The target is small ribosomal subunit protein uS8 from the Parcubacteria group.

Target sequence: MTDPIADMLTRIKNAYAVKKETVSVPYSKFKYALAQVLGKEGFVMEVERKGRGVKRTIAIKLNYVEGEPAVTNFKRISKPGQRTYSGYSEISKHRRGRGMAILSTPQGLLTDKEARKNKIGGEILCEIW

Starting nanobody (VHH), numbered sequentially along the chain: QVQLQESGGGLVQPGGSLRLSCAASGRIFSDYYMSWFRQAPGKEREFVAVAGWGNDITFYADSVQGRFTVSRDDAKNTVYLQMNSLKPEDTAVYYCAILSVYAASIDDAYWGQGTQVTVSS

Co-folded model of the target and the binder:
């Protein structure tokens, strides 16, 4: 079973490691939404859909602050073989100010702050710092 | 195309119990949440409970924790909500929803038509 979330995060991480300006991943509505969350939070800069039909891609412009990547690491938390769920009140607070988590919830894709505000738990997809 | 049908609503006195059911028909090709939401008159729809995919994982809104129990029977594509110790504040239309775990937003959910629960003397 392929893990398309892990694939996207790995492509971004590898692109940062070699100081690329952009990275491209195959399009899906879910991956596009996840990339947009990363852009909104400053972990990447621009996120655009490119191309048509089944060959669509997501073009992601990476964010460097004073020559350094905006992302230290991505951690894939919940995997197809071992899913990790959390209530909104149990999402770790010790990561505040140092990073964030992104969750899949019954209300869709949310950051840990949004999940807490909406009082809904879900599957922890990844952590970013 | 997925269709959802809720049942089990009705009128009950405070302290009573009801069990809601929601049967899904149609084919779903991905892992999905089976959830309950509710909407009281003049209020926004709010989350009640969710049964996660693959494991016996459940979450509840604070207002129903300890009183409500959600469960799912994947062989029947059915989610249940056992509601105990009902209070007038639980009065609402209850909706079931199915959402893929890979869905971007709630706009991609399949919703039932709703079933009325009224808790009154």
């Amino acid at each position: 079973m392929t893990d398309p979330i892990a694939d996207m995060l790995t492509r971004i991480k590898n692109a940062y490691a070699v100081k690329k300006e952009t990275v491209s991943v195959p399009y899906s509505k879910f991956k596009y939404a996840l990339a947009q969350v990363l852009g909104k939070e400053g972990f990447v800069m621009e996120v655009e859909r490119k191309g048509r039909g089944v060959k669509r891609t997501i073009a992601i412009k990476l964010n460097y602050v004073e020559g350094e990547p905006a992302v230290t690491n991505f951690k894939r938390i919940s995997k197809p073989g071992q899913r990790t769920y959390s209530g909104y009140s149990e999402i770790s607070k010790h990561r505040r100010g140092r990073g964030m988590a992104i969750l899949s919830t019954p209300q869709g894709l949310l950051t840990d702050k949004e999940a807490r505000k909406n009082k809904i738990g879900g599957e922890i997809l990844c952590e970013i710092w | 195309q997925v269709q959802l049908q809720e049942s089990g609503g009705g009128l009950v006195q405070p302290g009573g119990s009801l069990r809601l059911s929601c049967a899904a028909s149609g084919r779903i090709f991905s892992d999905y949440y089976m959830s309950w939401f509710r909407q009281a008159p003049g209020k926004e729809r709010e989350f009640v409970a969710v049964a996660g995919w693959g494991n016996d994982i459940t979450f509840y809104a604070d207002s129903v924790q300890g009183r409500f129990t959600v469960s799912r029977d994947d062989a029947k594509n059915t989610v249940y909500l056992q509601m105990n110790s009902l209070k007038p504040e639980d009065t609402a239309v209850y909706y079931c929803a199915i959402l893929s775990v890979y869905a971007a937003s709630i706009d991609d959910a399949y919703w039932g038509q709703g079933t009325q629960v009224t808790v009154s003397s």

All structures and binding outcomes here are computational predictions, and none has been measured.

With Asp31Gly and Phe59Tyr, the modelled complex seems more loosely bound than that of the starting nanobody, which remains the reference. Removing the CDR1 aspartate costs a salt bridge to target Arg83. In CDR2, Phe59 lies against target Tyr85, Ser86 and Gly87, whereas tyrosine keeps Gly87 and otherwise meets Ile120 and Gly121. Either the lost charge pair or the altered ring contacts could be responsible.

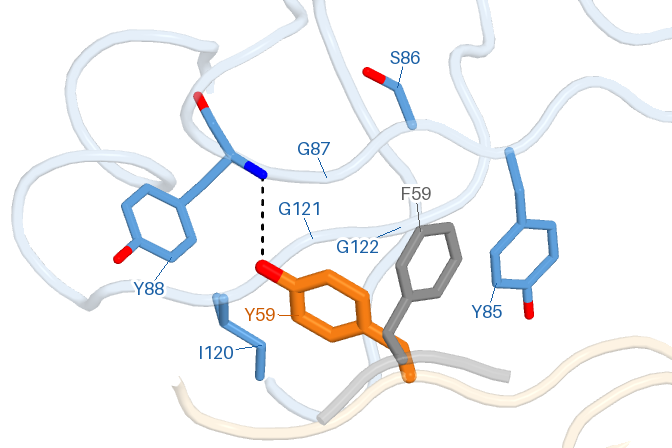
Binder Phe59Tyr near target Tyr85, Gly87 and Ile120, with the old side chain gray, the new one orange and target residues blue. These views use one predicted model apiece and draw its polar contacts as dashes; the text follows the consensus of the predictions, so the two can differ.

The candidate with Ile57Arg and Ser105Val is a weaker predicted binder than the reference and is set aside. In CDR2, Ile57 rests on target Tyr85, while arginine gives up that contact and only grazes target Arg83, a residue of like charge. CDR3 position 105 stays peripheral with either side chain. Binder Trp53 and Phe59 pick up contacts, but these apparently do not compensate.

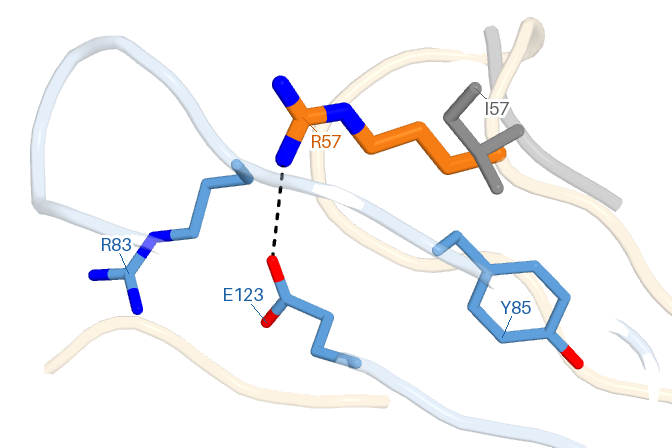
Binder Ile57Arg beside target Arg83, Tyr85 and Glu123.

The Gly52Asn and Tyr102Arg mutant looks like an improvement in the prediction. In CDR2, Asn52 turns a marginal approach to target Tyr85 into a hydrogen bond. In CDR3, Arg102 loses the tyrosine's contact with target Ile5, keeps Phe30 and forms a salt bridge with Glu123, which may offset the nearby positive charges of target Arg76 and Arg83. Both mutations enter the reference, although their contributions cannot be separated here.

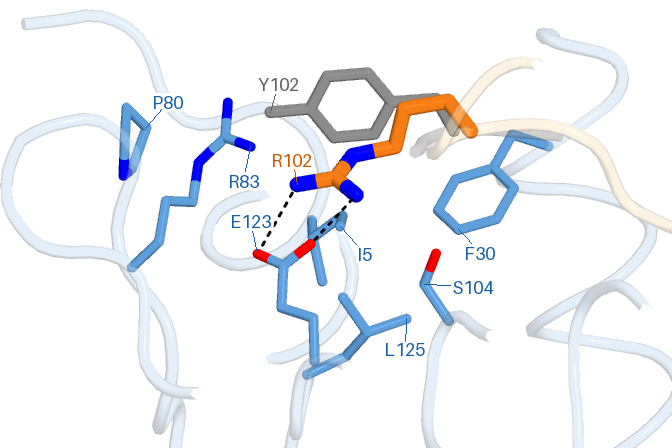
Binder Tyr102Arg among target Ile5, Phe30, Arg83 and Glu123.

For the Phe59Asn and Ala104His candidate, predicted binding is far weaker than that of the reference. No reliable bound arrangement emerges, so the new contacts are unknown. Asparagine removes the ring that covers target Tyr85, Ser86 and Gly87, and histidine adds bulk where the CDR3 backbone hydrogen-bonds to that of target Leu109. Either change could disturb the fit, and neither is kept.

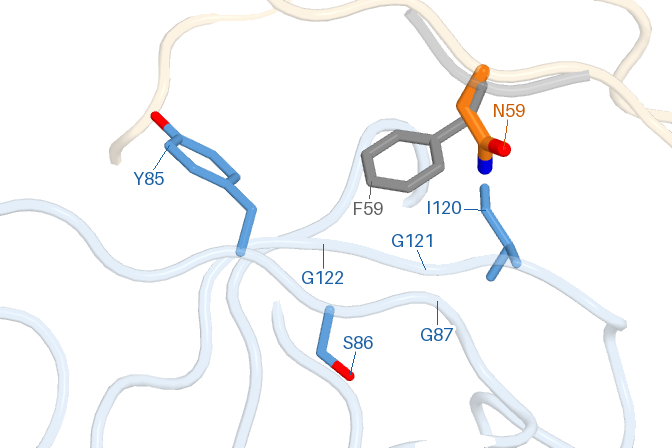
Binder Phe59Asn, laid onto the reference pose, near target Tyr85, Ser86 and Gly87.

Introducing Ile57Trp and Phe59Leu into the binder strengthens predicted binding. The broad indole of Trp57 retains target Tyr85 and extends to Gly121 and Gly122, while Leu59 contacts target Ile120 and Gly121 instead of the Tyr85 to Gly87 stretch. Glycines leave the backbone exposed, which plausibly offers a good seat for a flat ring. This candidate becomes the reference.

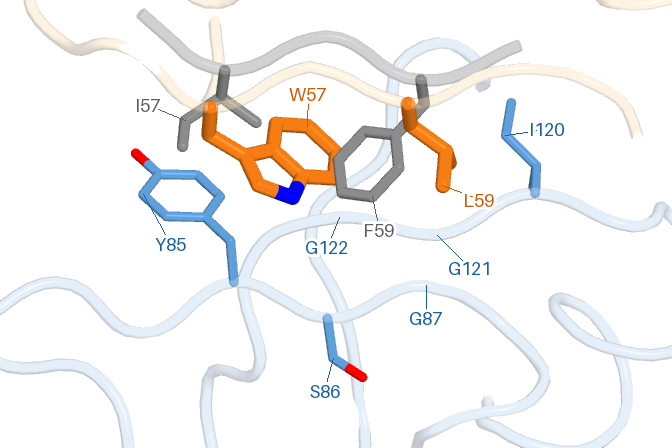
Binder Ile57Trp and Phe59Leu with target Tyr85, Ile120, Gly121 and Gly122.

The binder with Tyr33Phe and Asn52His is expected to bind about as tightly as the reference, which stays unchanged. In CDR1, Phe33 still covers target Ser104, Thr105 and Pro106 but lacks the hydroxyl that bonds to Ser104. Likewise, His52 stays against target Tyr85 without the asparagine's hydrogen bond. This suggests that packing matters more here than these particular polar bonds.

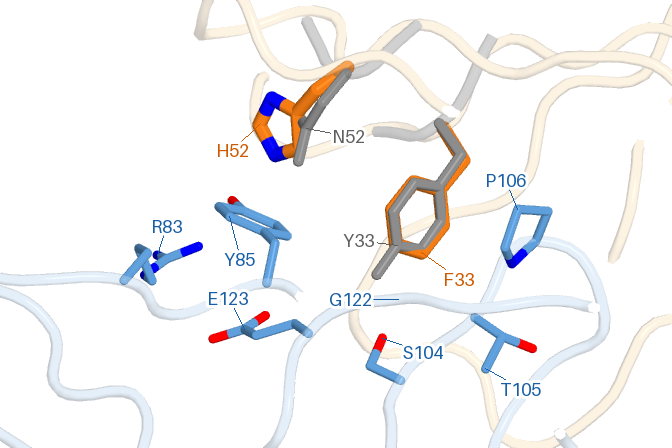
Binder Tyr33Phe and Asn52His with target Tyr85, Ser104, Thr105 and Pro106.

With Tyr33Trp and Leu59Phe, the modelled complex seems more tightly bound, and both mutations are carried forward. Trp33 covers target Ser104 to Pro106 as tyrosine does, reaches on to Tyr85, Gly122 and Glu123, and hydrogen-bonds to Ser104 and the Thr105 backbone. The restored Phe59 adds target Gly87 and Tyr88 to the leucine's contacts. At target Tyr85, binder Asn52 loses its hydrogen bond while Asn55 comes into contact. Wider aromatic coverage is a likely source of the gain.

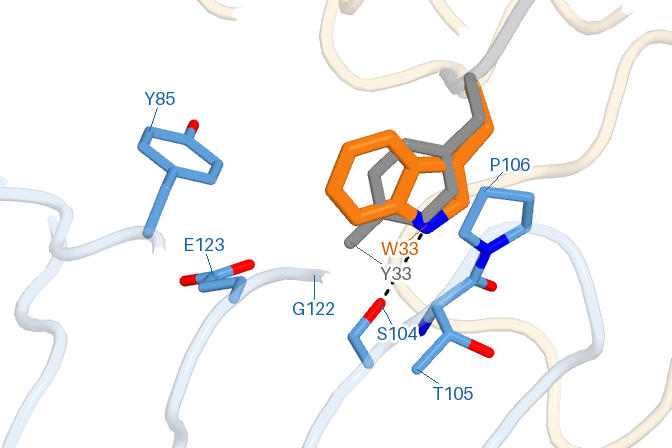
Binder Tyr33Trp against target Tyr85, Ser104, Thr105, Pro106, Gly122 and Glu123.

The candidate with Trp33Asp and Phe59Leu is a far weaker predicted binder than the reference, and it cannot be placed on the target with confidence. Leu59 appears in an earlier reference, so suspicion falls mainly on Asp33. A short, charged side chain is costly to bury and could hardly replace the indole over target Ser104 to Pro106. The pair is discarded.

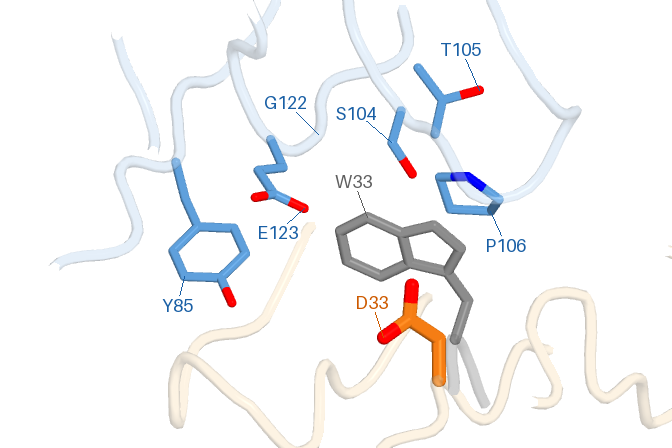
Binder Trp33Asp, laid onto the reference pose, near target Tyr85, Ser104, Pro106 and Glu123.

The Arg102Tyr and Ala103Phe mutant looks like a step backward in the prediction and is not retained. Tyr102 keeps target Phe30 but cannot form the salt bridge with Glu123. Phe103, despite its size, only brushes target Phe30, Gly108 and Leu109, just as alanine does. A charge pair thus seems to be surrendered for little new packing.

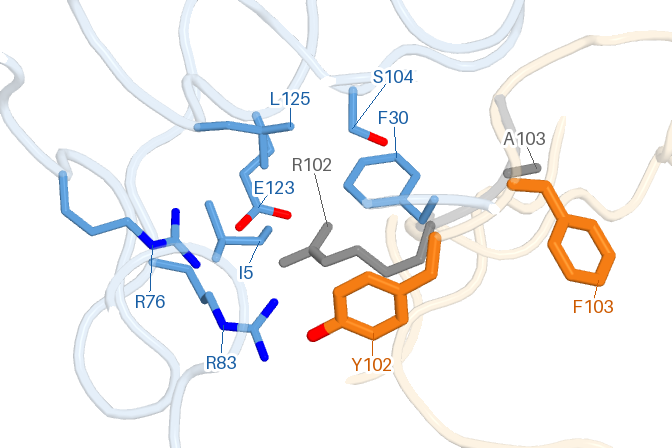
Binder Arg102Tyr and Ala103Phe near target Phe30, Arg76, Arg83 and Glu123.

For the candidate with Trp33Tyr and Arg102Tyr, both returns to starting residues, computed binding is weaker than that of the reference. Tyr33 bonds to target Ser104 but no longer reaches Tyr85, Gly122 or Glu123. Tyr102 exchanges the salt bridge for a hydrogen bond to target Arg83, and binder Asn52 regains its bond to target Tyr85. These bonds apparently do not repay the losses, so Trp33 and Arg102 stay.

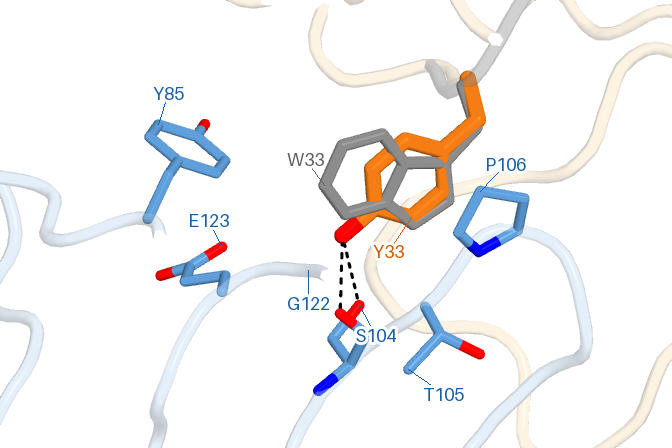
Binder Trp33Tyr beside target Tyr85, Ser104, Pro106 and Glu123.

Placing Arg102Lys and Ala104Gly in the binder weakens predicted binding, and neither is adopted. Lysine preserves the positive charge and the contact with target Phe30, yet makes no salt bridge to Glu123, perhaps because it lacks the reach of arginine's forked guanidinium group. Gly104 keeps the backbone bond to target Leu109, although its flexibility could carry a separate cost.

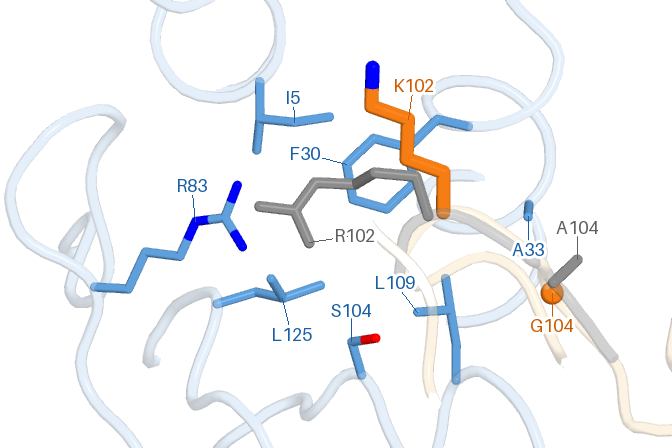
Binder Arg102Lys and Ala104Gly near target Phe30, Arg83 and Leu109.

The binder with Ser35Asn and Leu99Pro is expected to bind far less tightly than the reference and is dropped. CDR1 position 35 remains at the fringe of target Pro106, but in CDR3 proline loses the leucine's contact with that residue. Binder Trp33 also loses its hydrogen bonds to target Ser104 and Thr105, and binder Val101 its backbone bond to Ser104. Proline restricts the backbone, so a distorted loop may explain the spread of the damage.

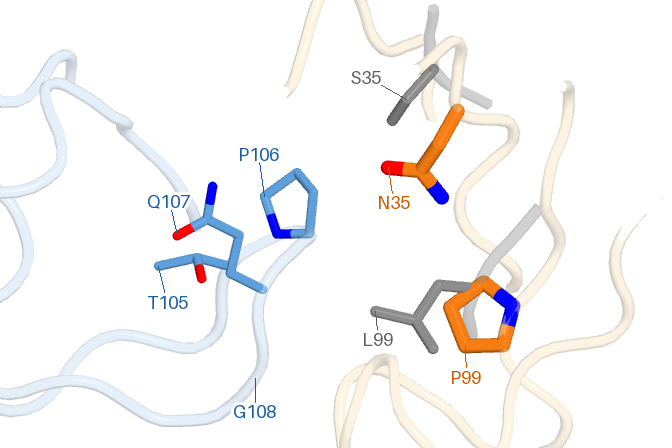
Binder Ser35Asn and Leu99Pro beside target Thr105, Pro106, Gln107 and Gly108.

With Leu99Phe and Ala103Trp, the modelled complex seems much more loosely bound, so the reference stands. Phe99 touches target Thr105 as well as Pro106, while Trp103 merely skims target Phe30. Binder Asn52 recovers its bond to target Tyr85, but Trp33 loses its bonds to target Ser104 and Thr105. The added bulk may push neighboring binder residues out of position.

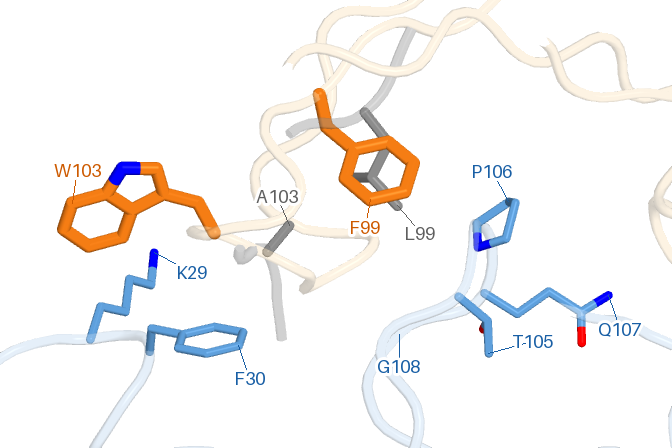
Binder Leu99Phe and Ala103Trp near target Phe30, Thr105 and Pro106.

The Trp57Val and Arg102Tyr mutant looks like a setback for predicted binding and is not kept. Valine holds target Tyr85 but is too small to span Ser86, Gly121 and Gly122, and nearby binder Phe59 trades target Tyr88 and Ile120 for Ser86 and Gly122. Tyr102 again bonds to target Arg83 instead of pairing with Glu123. Each replacement of Arg102 accompanies a poorer prediction, though always alongside a second mutation.

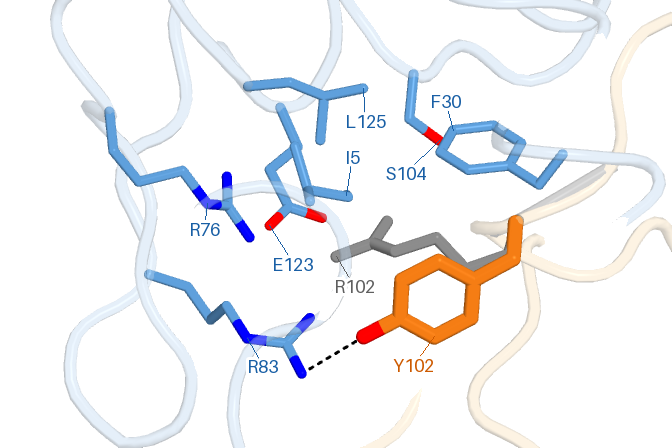
Binder Arg102Tyr among target Phe30, Arg76, Arg83 and Glu123.

For the Leu99Tyr and Val101Leu candidate, computed binding is far weaker than that of the reference, which is retained. The mutated residues' own contacts do not explain this, since Tyr99 still meets target Pro106 and Leu101 keeps the backbone bond to Ser104. Farther along CDR3, however, Ala104 and Ile106 lose their backbone bonds to target Leu109 and Gln107, and binder Trp33 loses its bond to target Ser104. The larger side chains may shift the loop.

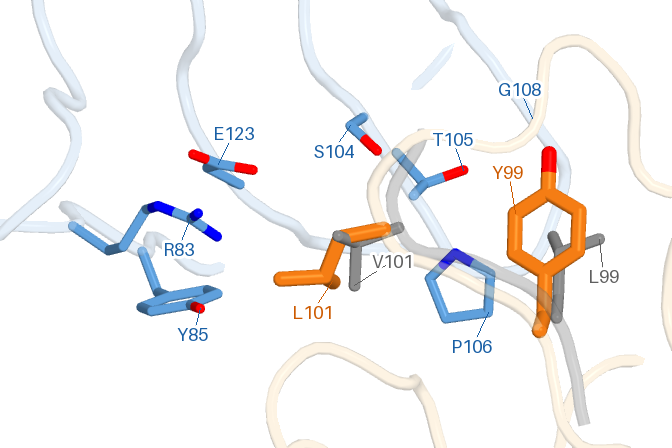
Binder Leu99Tyr and Val101Leu near target Ser104, Thr105, Pro106 and Gly108.

Introducing Trp57Gln and Ala103Trp greatly weakens predicted binding, and both are rejected. The candidate has no dependable pose from which to read contacts. Glutamine removes the indole that lies across target Tyr85, Ser86, Gly121 and Gly122, while Trp103 may be difficult to accommodate beside target Phe30, Gly108 and Leu109.

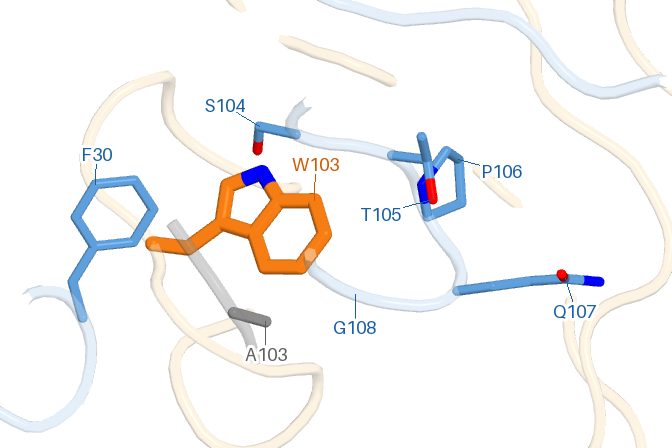
Binder Ala103Trp near target Phe30, Gln107 and Gly108.

The best design overall is the reference carrying Tyr33Trp, Gly52Asn, Ile57Trp and Tyr102Arg, with Phe59 restored. It is predicted to bind far better than the starting nanobody, through a confidently modelled interface.

Final sequence: QVQLQESGGGLVQPGGSLRLSCAASGRIFSDYWMSWFRQAPGKEREFVAVANWGNDWTFYADSVQGRFTVSRDDAKNTVYLQMNSLKPEDTAVYYCAILSVRAASIDDAYWGQGTQVTVSS

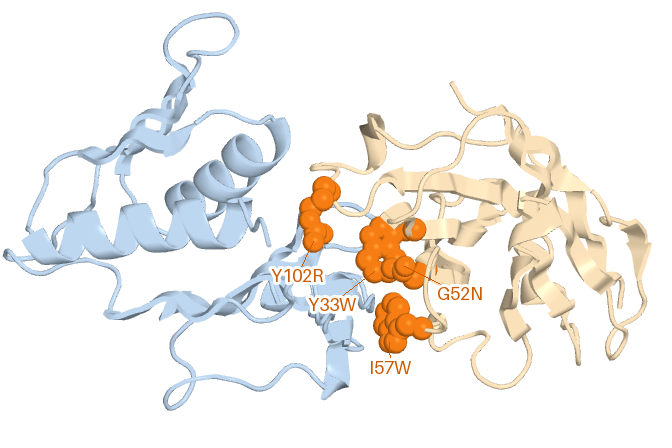
The whole final complex, with the target pale blue, the binder pale orange and side chains that differ from the start as orange spheres.

Against this target, the predictions favor broad aromatic side chains in CDR1 and CDR2. Binder Trp33 spans target Tyr85, Ser104 to Pro106, Gly122 and Glu123, while binder Trp57 and Phe59 together cover target Tyr85 to Tyr88 and Ile120 to Gly122. Binder Asn52 and Asn55 also flank Tyr85, although the hydrogen bond from position 52 appears dispensable. Untested support comes from binder Phe37, Phe47 and Val50 around target Pro106 and Gln107, and from binder Asp62 and Asp108 at target Tyr88 and Lys29, respectively.

In CDR3, the predictions favor arginine at 102, lying against target Phe30 and paired with Glu123, and leucine at 99 against target Pro106. They also favor a loop shape that lets the backbone of binder Val101, Ala104 and Ile106 bond to target Ser104, Leu109 and Gln107. Because the mutations come in pairs, individual blame is inferred, but the changes to avoid are smaller or nonaromatic replacements for the two tryptophans, a small polar residue at 59, loss of Arg102, proline or an aromatic ring at 99, and added bulk at binder positions 103 and 104.